# Mutating a minibinder against a putative nucleic acid-binding protein

The target is a putative nucleic acid-binding protein from Pseudomonadota.

Target sequence: MSLLILVAIVEVLSQRYRRPSRNDLFALVLAASEACPLLTGDRDLRAAAESEGVDVFGTLWLVTEMVRTQKISAHVARAAYQRMRDSGRRLPWDEAERLLAGLDELA

Starting minibinder: MPRVIDLEYDEETDTLLFRDEDGNLVGKAPLEQLDEALDNGLDVDEPVRLRLKNKDGSETVFIAKAKPRR

Predicted structure:
């Protein structure tokens, strides 16, 4: 897909989805063009992506996949989540633990 | 076509490393800052294909955004 076409599509989407940035919509257009999921934790971009039929994965999914593929241990993941939580991050912490506990059951 | 970026973990520094297929470091973030790194975008010129290798040898690929241009 040419750059000119990508820019035109981003312009169209920016009229439809006012809250995501143009930078966000650029990634969405590429995800749609490549038929790949989009990786974001941003609520507004997720909503736009779902409306356009693009699958979305966020931080919790990525961390879970890194544990599943053994790039990091579950202990490392839980420690990182605790540090994020202690620093005031607002993620769905119950879901984070549920996803990691599900991997322990598969082991 | 977006570049392919592999995700690695450095246990000594507790840091995620983002490398292109040639092995060049194109980004890094402490693991506890992963959410912010994804929300702000990677230090690349355009969105990238982030690649995770599954145990069965297949690959999962995602589009990750780049930091805004200056």

All structures and effects on binding here are computed predictions, not measurements.

## Tyr9Arg/Lys53Asn

What happens when the binder takes on Tyr9Arg/Lys53Asn? Predicted affinity decreases. Tyr9, on the first strand, lies against target Ile72 and Val76, whereas arginine keeps only Ile72. Position 53 merely grazes the target either way, so losing the ring's hydrophobic cover is the likelier cause.

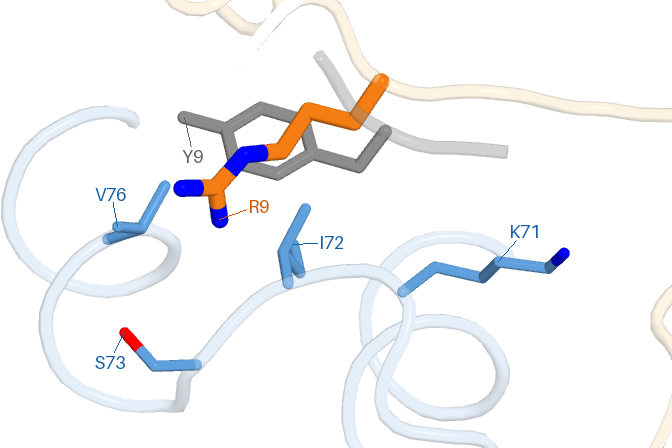
Tyr9Arg beside target Ile72 and Val76, with the old side chain gray, the new one orange and target residues blue. Each close-up shows one of several predicted models, with close polar atoms joined by dashes; a bond that most other predictions lack is treated as absent in the text.

## Pro2Lys/Lys67His

How do two loop mutations, Pro2Lys/Lys67His, fare? The mutant underperforms the parent, still the starting design, in silico. Pro2 rests on target Leu30 and Glu34, but the flexible lysine finds no lasting partner. Position 67 stays peripheral, which points toward the lost proline.

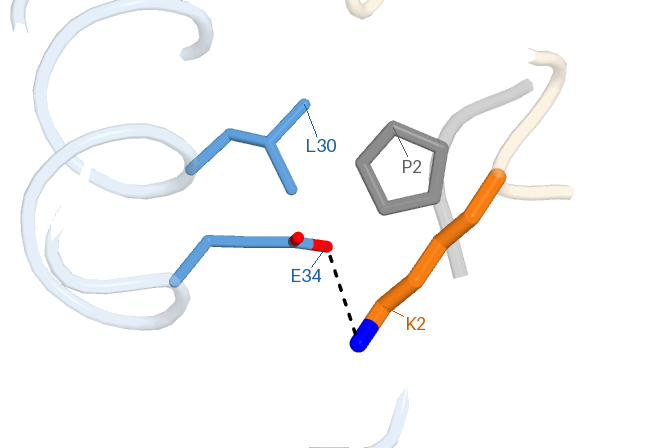
Pro2Lys near target Leu30 and Glu34.

## Leu38Ile/Asn54Asp

What about Leu38Ile/Asn54Asp, which leaves both side chains about the same size? It is predicted to bind better and becomes the parent. In the binder's helix, Ile38 keeps target Leu39 and trades Leu62 for Thr40 and Thr59. On the fourth strand, Asp54 turns a hydrogen bond with target Arg68 into a salt bridge and also meets Thr69. Either change could be responsible.

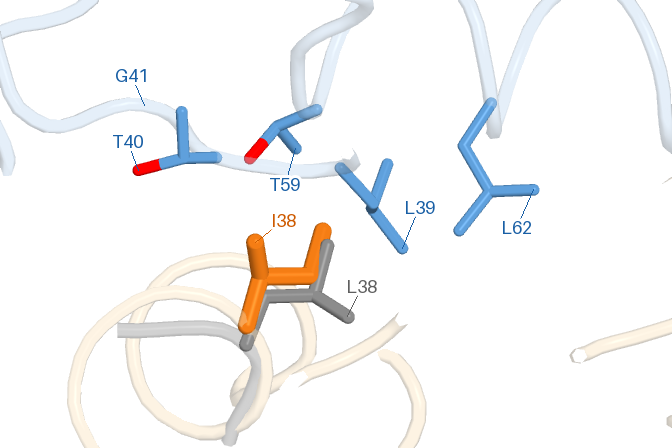
Leu38Ile among target Leu39, Thr40, Thr59 and Leu62.

## Ile38Leu/Lys65Trp

Where does Ile38Leu/Lys65Trp take this parent? Predicted affinity decreases sharply. The restored leucine loses target Thr40. Tryptophan leans on target Asn23 but cannot replace the salt bridge from Lys65 to target Asp24, and the backbone hydrogen bond from binder Ala66 to Asn23 disappears. This polar patch probably prefers a positive charge.

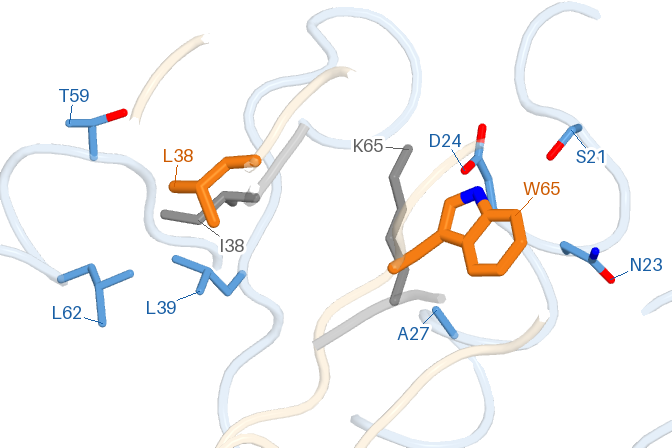
Ile38Leu/Lys65Trp with target Asn23, Asp24, Leu39 and Thr59.

## Asp54Gln/Ile63Val

Does Asp54Gln/Ile63Val help or hurt? It is expected to hurt. Neutral glutamine still touches target Thr69 but gives up the salt bridge to Arg68. Val63, on the fifth strand, keeps isoleucine's packing and its backbone hydrogen bonds to target Pro37 and Leu39. The missing charge is therefore the stronger suspect.

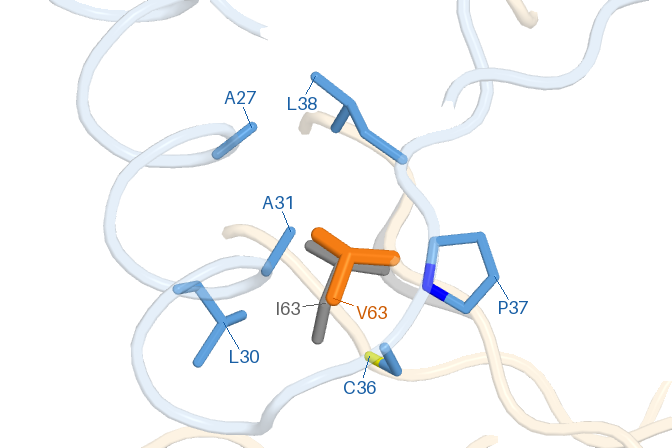
Ile63Val beside target Ala27, Leu30, Ala31 and Leu38.

## Pro2Phe/Leu16Phe/Leu52Phe/Lys53Gln

What comes of adding three aromatic rings with Pro2Phe/Leu16Phe/Leu52Phe/Lys53Gln? The mutant is predicted to bind much worse. Phe2 swaps target Glu34 for Leu6, Phe16 adds Ile72, Phe52 adds Thr69, and Gln53 remains marginal. Meanwhile binder Tyr9 loses target Val76, and Ile38 loses Thr40 and Thr59. The extra bulk may shift the binder off its existing contacts.

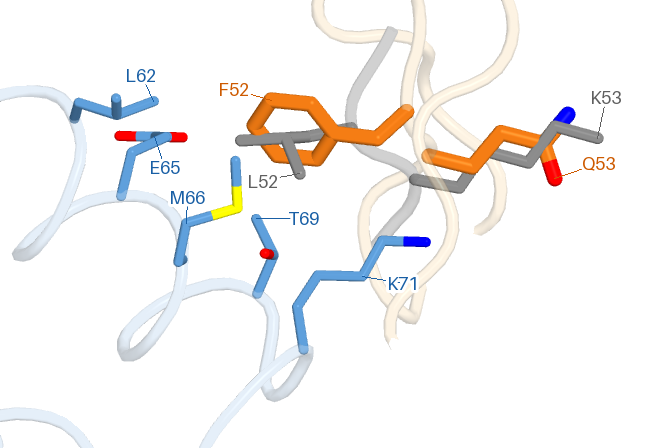
Leu52Phe/Lys53Gln near target Glu65, Met66, Thr69 and Lys71.

## Asp39Leu/Lys67Ile

And if two charges give way to hydrocarbon, in Asp39Leu/Lys67Ile? This is expected to reduce affinity greatly. Asp39, in the binder's helix, hydrogen-bonds to the backbone of target Gly41, while leucine makes no stable contact. Ile67 reaches target Gly41 and Asp42, a polar spot that presumably offers it little.

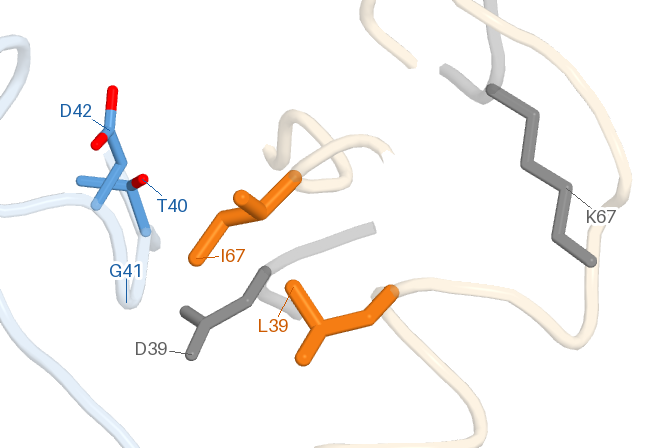
Asp39Leu/Lys67Ile near target Thr40, Gly41 and Asp42.

## Leu31Phe/Lys55Asp/Phe62Trp/Ala64Phe

How does Leu31Phe/Lys55Asp/Phe62Trp/Ala64Phe compare? It outperforms the parent in silico, and all four mutations carry forward. In a binder loop, Phe31 extends from target Ala80 to Val63, Ile72, Val76 and Ala77. On the fifth strand, Trp62 keeps target Pro37, Leu39 and Leu62 while trading Trp61 for Phe57 and Glu65, and Phe64 settles against Leu39. Asp55 only brushes the target. Broader hydrophobic burial is a plausible explanation, though no single ring can be credited.

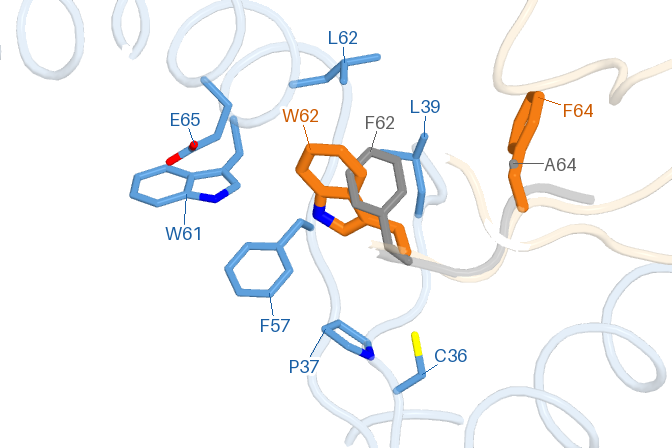
Phe62Trp/Ala64Phe with target Pro37, Leu39, Phe57, Leu62 and Glu65.

## Gln33Val/Lys65Leu

What does Gln33Val/Lys65Leu do in the binder's loops? Predicted affinity falls steeply. Val33 gains contact with target Arg89, and Leu65 lies against target Asn23 and Asp24. Binder Lys67 takes over the salt bridge to Asp24, but Ala66 and Pro68 lose their hold on Asn23. As with tryptophan, replacing Lys65 seems to unsettle the binder's tail.

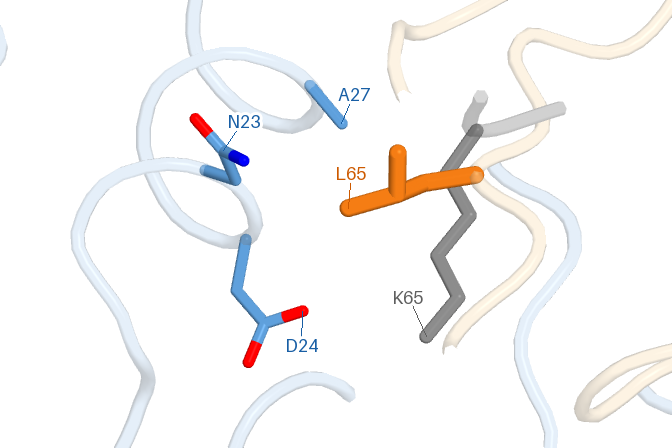
Lys65Leu beside target Asn23 and Asp24.

## Asp35Tyr/Pro47Val

Which way does Asp35Tyr/Pro47Val move the design? It is predicted to bind far worse. From the binder's helix, Asp35 forms a salt bridge with target Arg89 and touches Thr59, Met84 and Leu91, of which tyrosine retains only Thr59. Pro47, in a loop, covers target Phe26, Ala27 and Leu30, while valine reaches only Ala27. Both losses could matter.

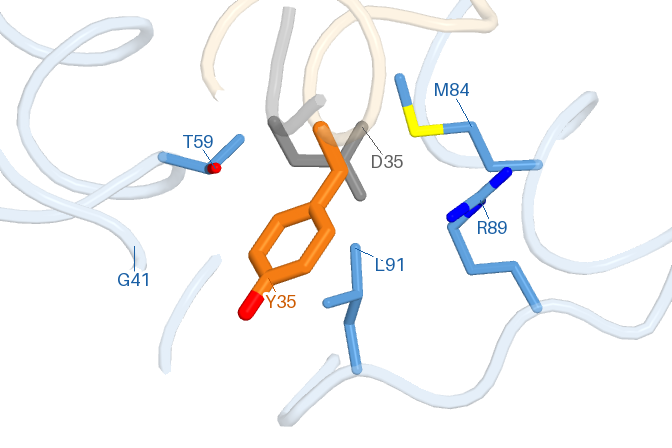
Asp35Tyr among target Thr59, Met84, Arg89 and Leu91.

## Leu52Arg/Pro68Thr

What is the effect of Leu52Arg/Pro68Thr? The mutant underperforms by a wide margin in silico. Arg52 gains a salt bridge with target Glu65 but abandons Met66, and its binder neighbors Lys53 and Asp54 lose their bonds to target Lys71 and Arg68. Thr68 only skims target Asn23, where proline sat snugly. The new ion pair apparently cannot repay these losses.

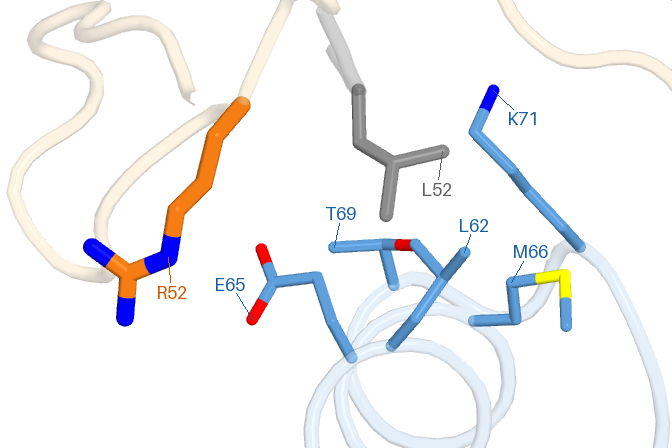
Leu52Arg near target Glu65, Met66 and Lys71.

## Ala29Ile/Arg49Lys

Do the strand mutations Ala29Ile/Arg49Lys make a difference? They are expected to enhance affinity, and this mutant becomes the parent. Arg49 has no regular partner, but the shorter lysine lies against target Glu34 and forms a salt bridge with it. That is the visible gain, although Ile29, which stays off the target, might contribute through the binder's fold.

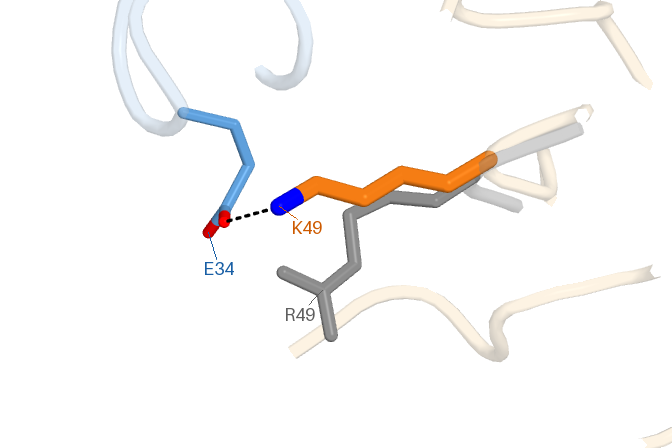
Arg49Lys beside target Glu34.

## Phe31Gln/Pro68Ala

How does the binder respond to Phe31Gln/Pro68Ala? Its predicted affinity decreases greatly. Phe31 spans target Val63, Met66, Ile72, Val76 and Ala80, whereas glutamine keeps only Ala80. Ala68 loosens the contact with target Asn23. A polar amide beside a hydrophobic patch may be costly, as may the loss of proline's rigidity.

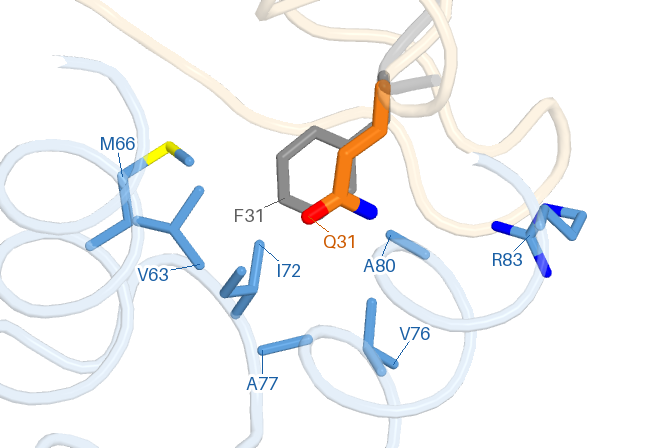
Phe31Gln facing target Val63, Met66, Ile72, Val76 and Ala80.

## Ile38Thr/Pro47Trp/Lys67His/Pro68Gln

What should we expect from Ile38Thr/Pro47Trp/Lys67His/Pro68Gln? The mutant is predicted to bind much worse. Yet Thr38 gains hydrogen bonds to target Thr40, Gly41 and Thr59, and Trp47 adds one to Asn23 while keeping proline's partners. His67 stays marginal, and Gln68 still touches Asn23. The contacts do not explain the result, though removing two prolines may loosen the binder.

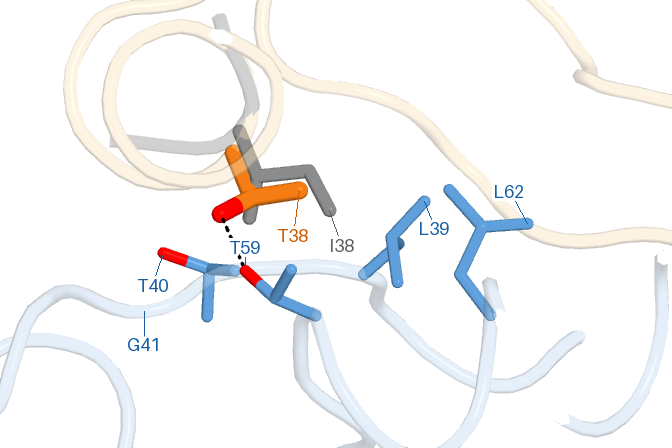
Ile38Thr among target Leu39, Thr40, Gly41 and Thr59.

## Phe31Ala/Glu32Asp

What follows from shortening two neighbors with Phe31Ala/Glu32Asp? Predicted affinity is essentially unchanged, and the parent stays. Asp32 preserves the salt bridge to target Arg83. Ala31 gives up nearly all the ring's packing, while binder Leu34 picks up target Met66. The ring thus looks dispensable, so the drop with Phe31Gln/Pro68Ala more likely reflects glutamine's polarity or the missing proline.

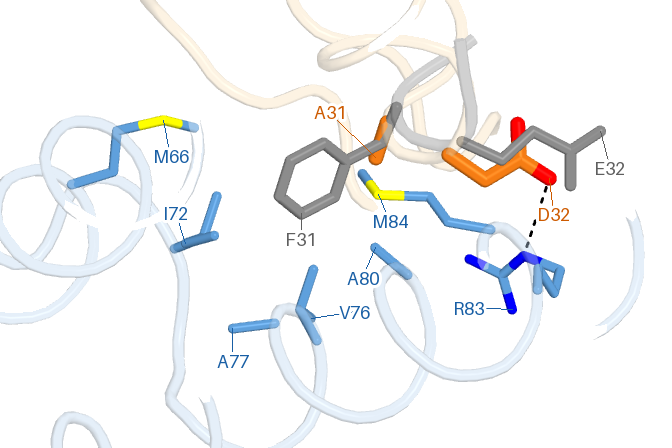
Phe31Ala/Glu32Asp near target Met66, Ala80, Arg83 and Met84.

## Leu50Asn/Ile63Trp

How does Leu50Asn/Ile63Trp play out on the binder's last two strands? It is expected to hurt badly. Asn50 loses leucine's contact with target Leu62. Trp63 keeps the backbone pairing but leaves target Ala27 and Leu38 for Leu30 and Glu34, suggesting that the ring is too large for isoleucine's niche.

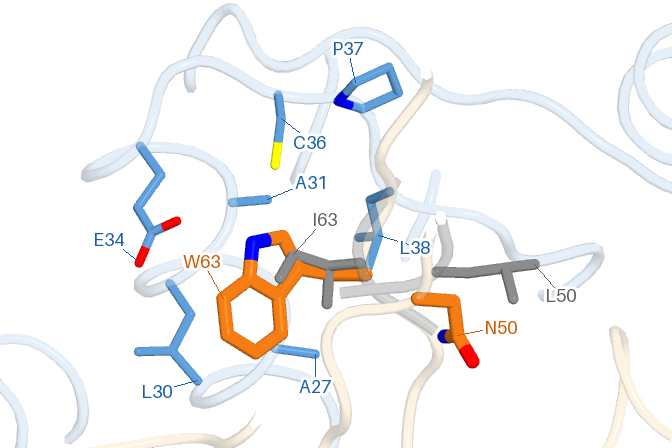
Ile63Trp/Leu50Asn, with target Ala27, Leu30, Glu34 and Leu38 drawn.

## Glu32Gln/Lys67Met

Does removing two charges with Glu32Gln/Lys67Met matter? The mutant performs about like the parent in silico and is not kept. Gln32 still rests on target Arg83 without the salt bridge, and Met67, like lysine, hardly reaches target Asn23. Neither charge appears essential.

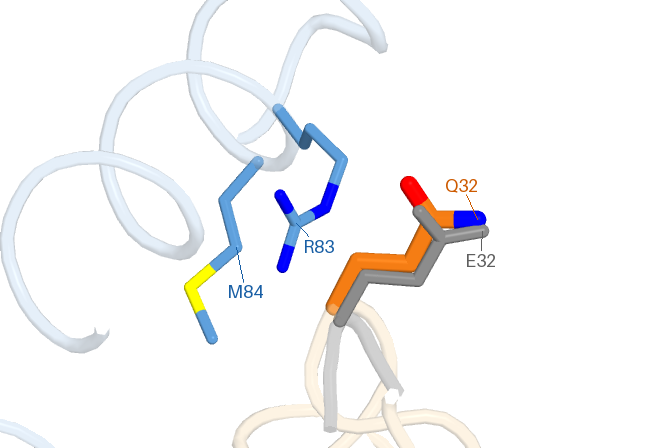
Glu32Gln beside target Arg83 and Met84.

## Asp35Leu/Lys53Glu

Where does Asp35Leu/Lys53Glu land? It is expected to reduce affinity. Leu35 touches target Arg89 and Leu91 but forfeits aspartate's salt bridge to Arg89 and hydrogen bond to Thr59. With Glu53, the backbone hydrogen bond to target Lys71 also goes. Taken with the tyrosine mutant, this suggests that position 35 needs its carboxylate.

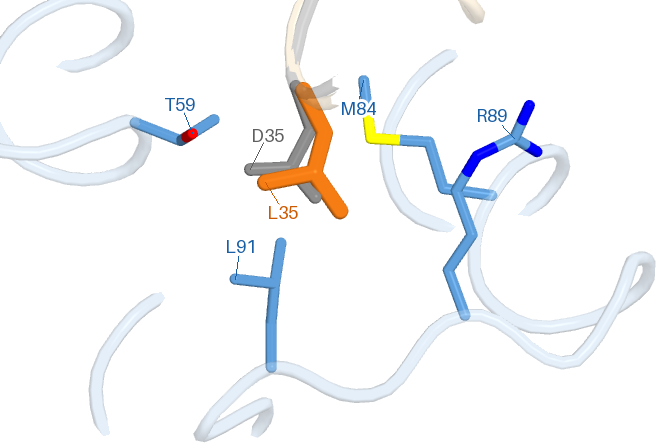
Asp35Leu among target Thr59, Arg89 and Leu91.

## Phe31Val/Ile63Val

What do two valines, Phe31Val/Ile63Val, bring? Predicted affinity stays about level, so the parent stands. Val31 touches only target Ala80, and binder Leu34 again picks up target Met66. Val63 loses target Cys36 but holds Ala27, Ala31, Leu38 and the backbone pairing. This tolerance supports blaming Asp54Gln for the earlier decline with Asp54Gln/Ile63Val.

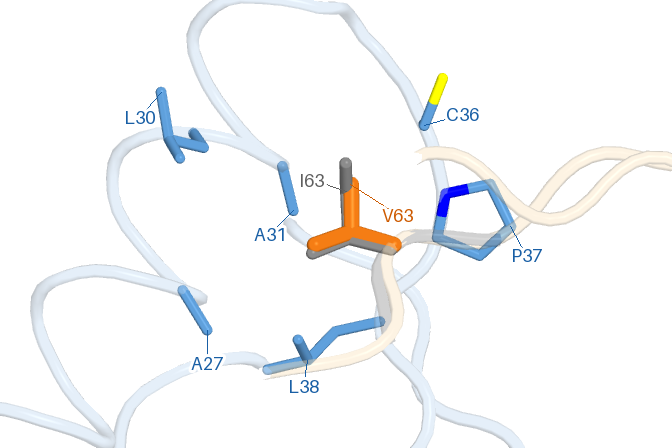
Ile63Val beside target Ala27, Ala31, Cys36 and Leu38.

## What this target wants

The best design is the Ala29Ile/Arg49Lys mutant, which also inherits Leu38Ile/Asn54Asp and Leu31Phe/Lys55Asp/Phe62Trp/Ala64Phe. It is predicted to bind far better than the starting design, with a confidently modelled interface.

Final sequence: MPRVIDLEYDEETDTLLFRDEDGNLVGKIPFEQLDEAIDNGLDVDEPVKLRLKDDDGSETVWIFKAKPRR

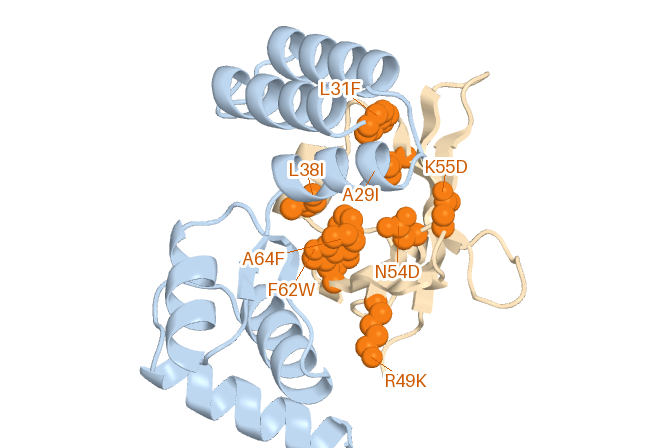
The final complex, with the target pale blue, the binder pale orange and side chains that differ from the start as orange spheres.

The predictions favor a binder strand paired with the backbone of target Pro37 and Leu39, carrying isoleucine or valine at position 63 between the aromatic Trp62 and Phe64. Around it, they favor hydrophobic packing: binder Ile38 on target Thr40 and Thr59, Leu50 on Leu62, Leu52 on Met66, and Tyr9 on Ile72 and Val76. Binder prolines 2, 47 and 68 look worth keeping.

The favored charges pair binder Asp35 with target Arg89, Asp54 with Arg68, Lys65 with Asp24, and Lys49 with Glu34. There is more freedom at binder position 31, which accepts large or small nonpolar side chains, and at position 32, which need not be charged.

Because the mutations come in groups, these assignments remain inferences. With that caution, the predictions argue against hydrophobic replacements for binder Asp35, Asp39 or Lys65, polar ones at positions 31, 38, 50 or 52, tryptophan at 63, and added bulk that displaces existing contacts.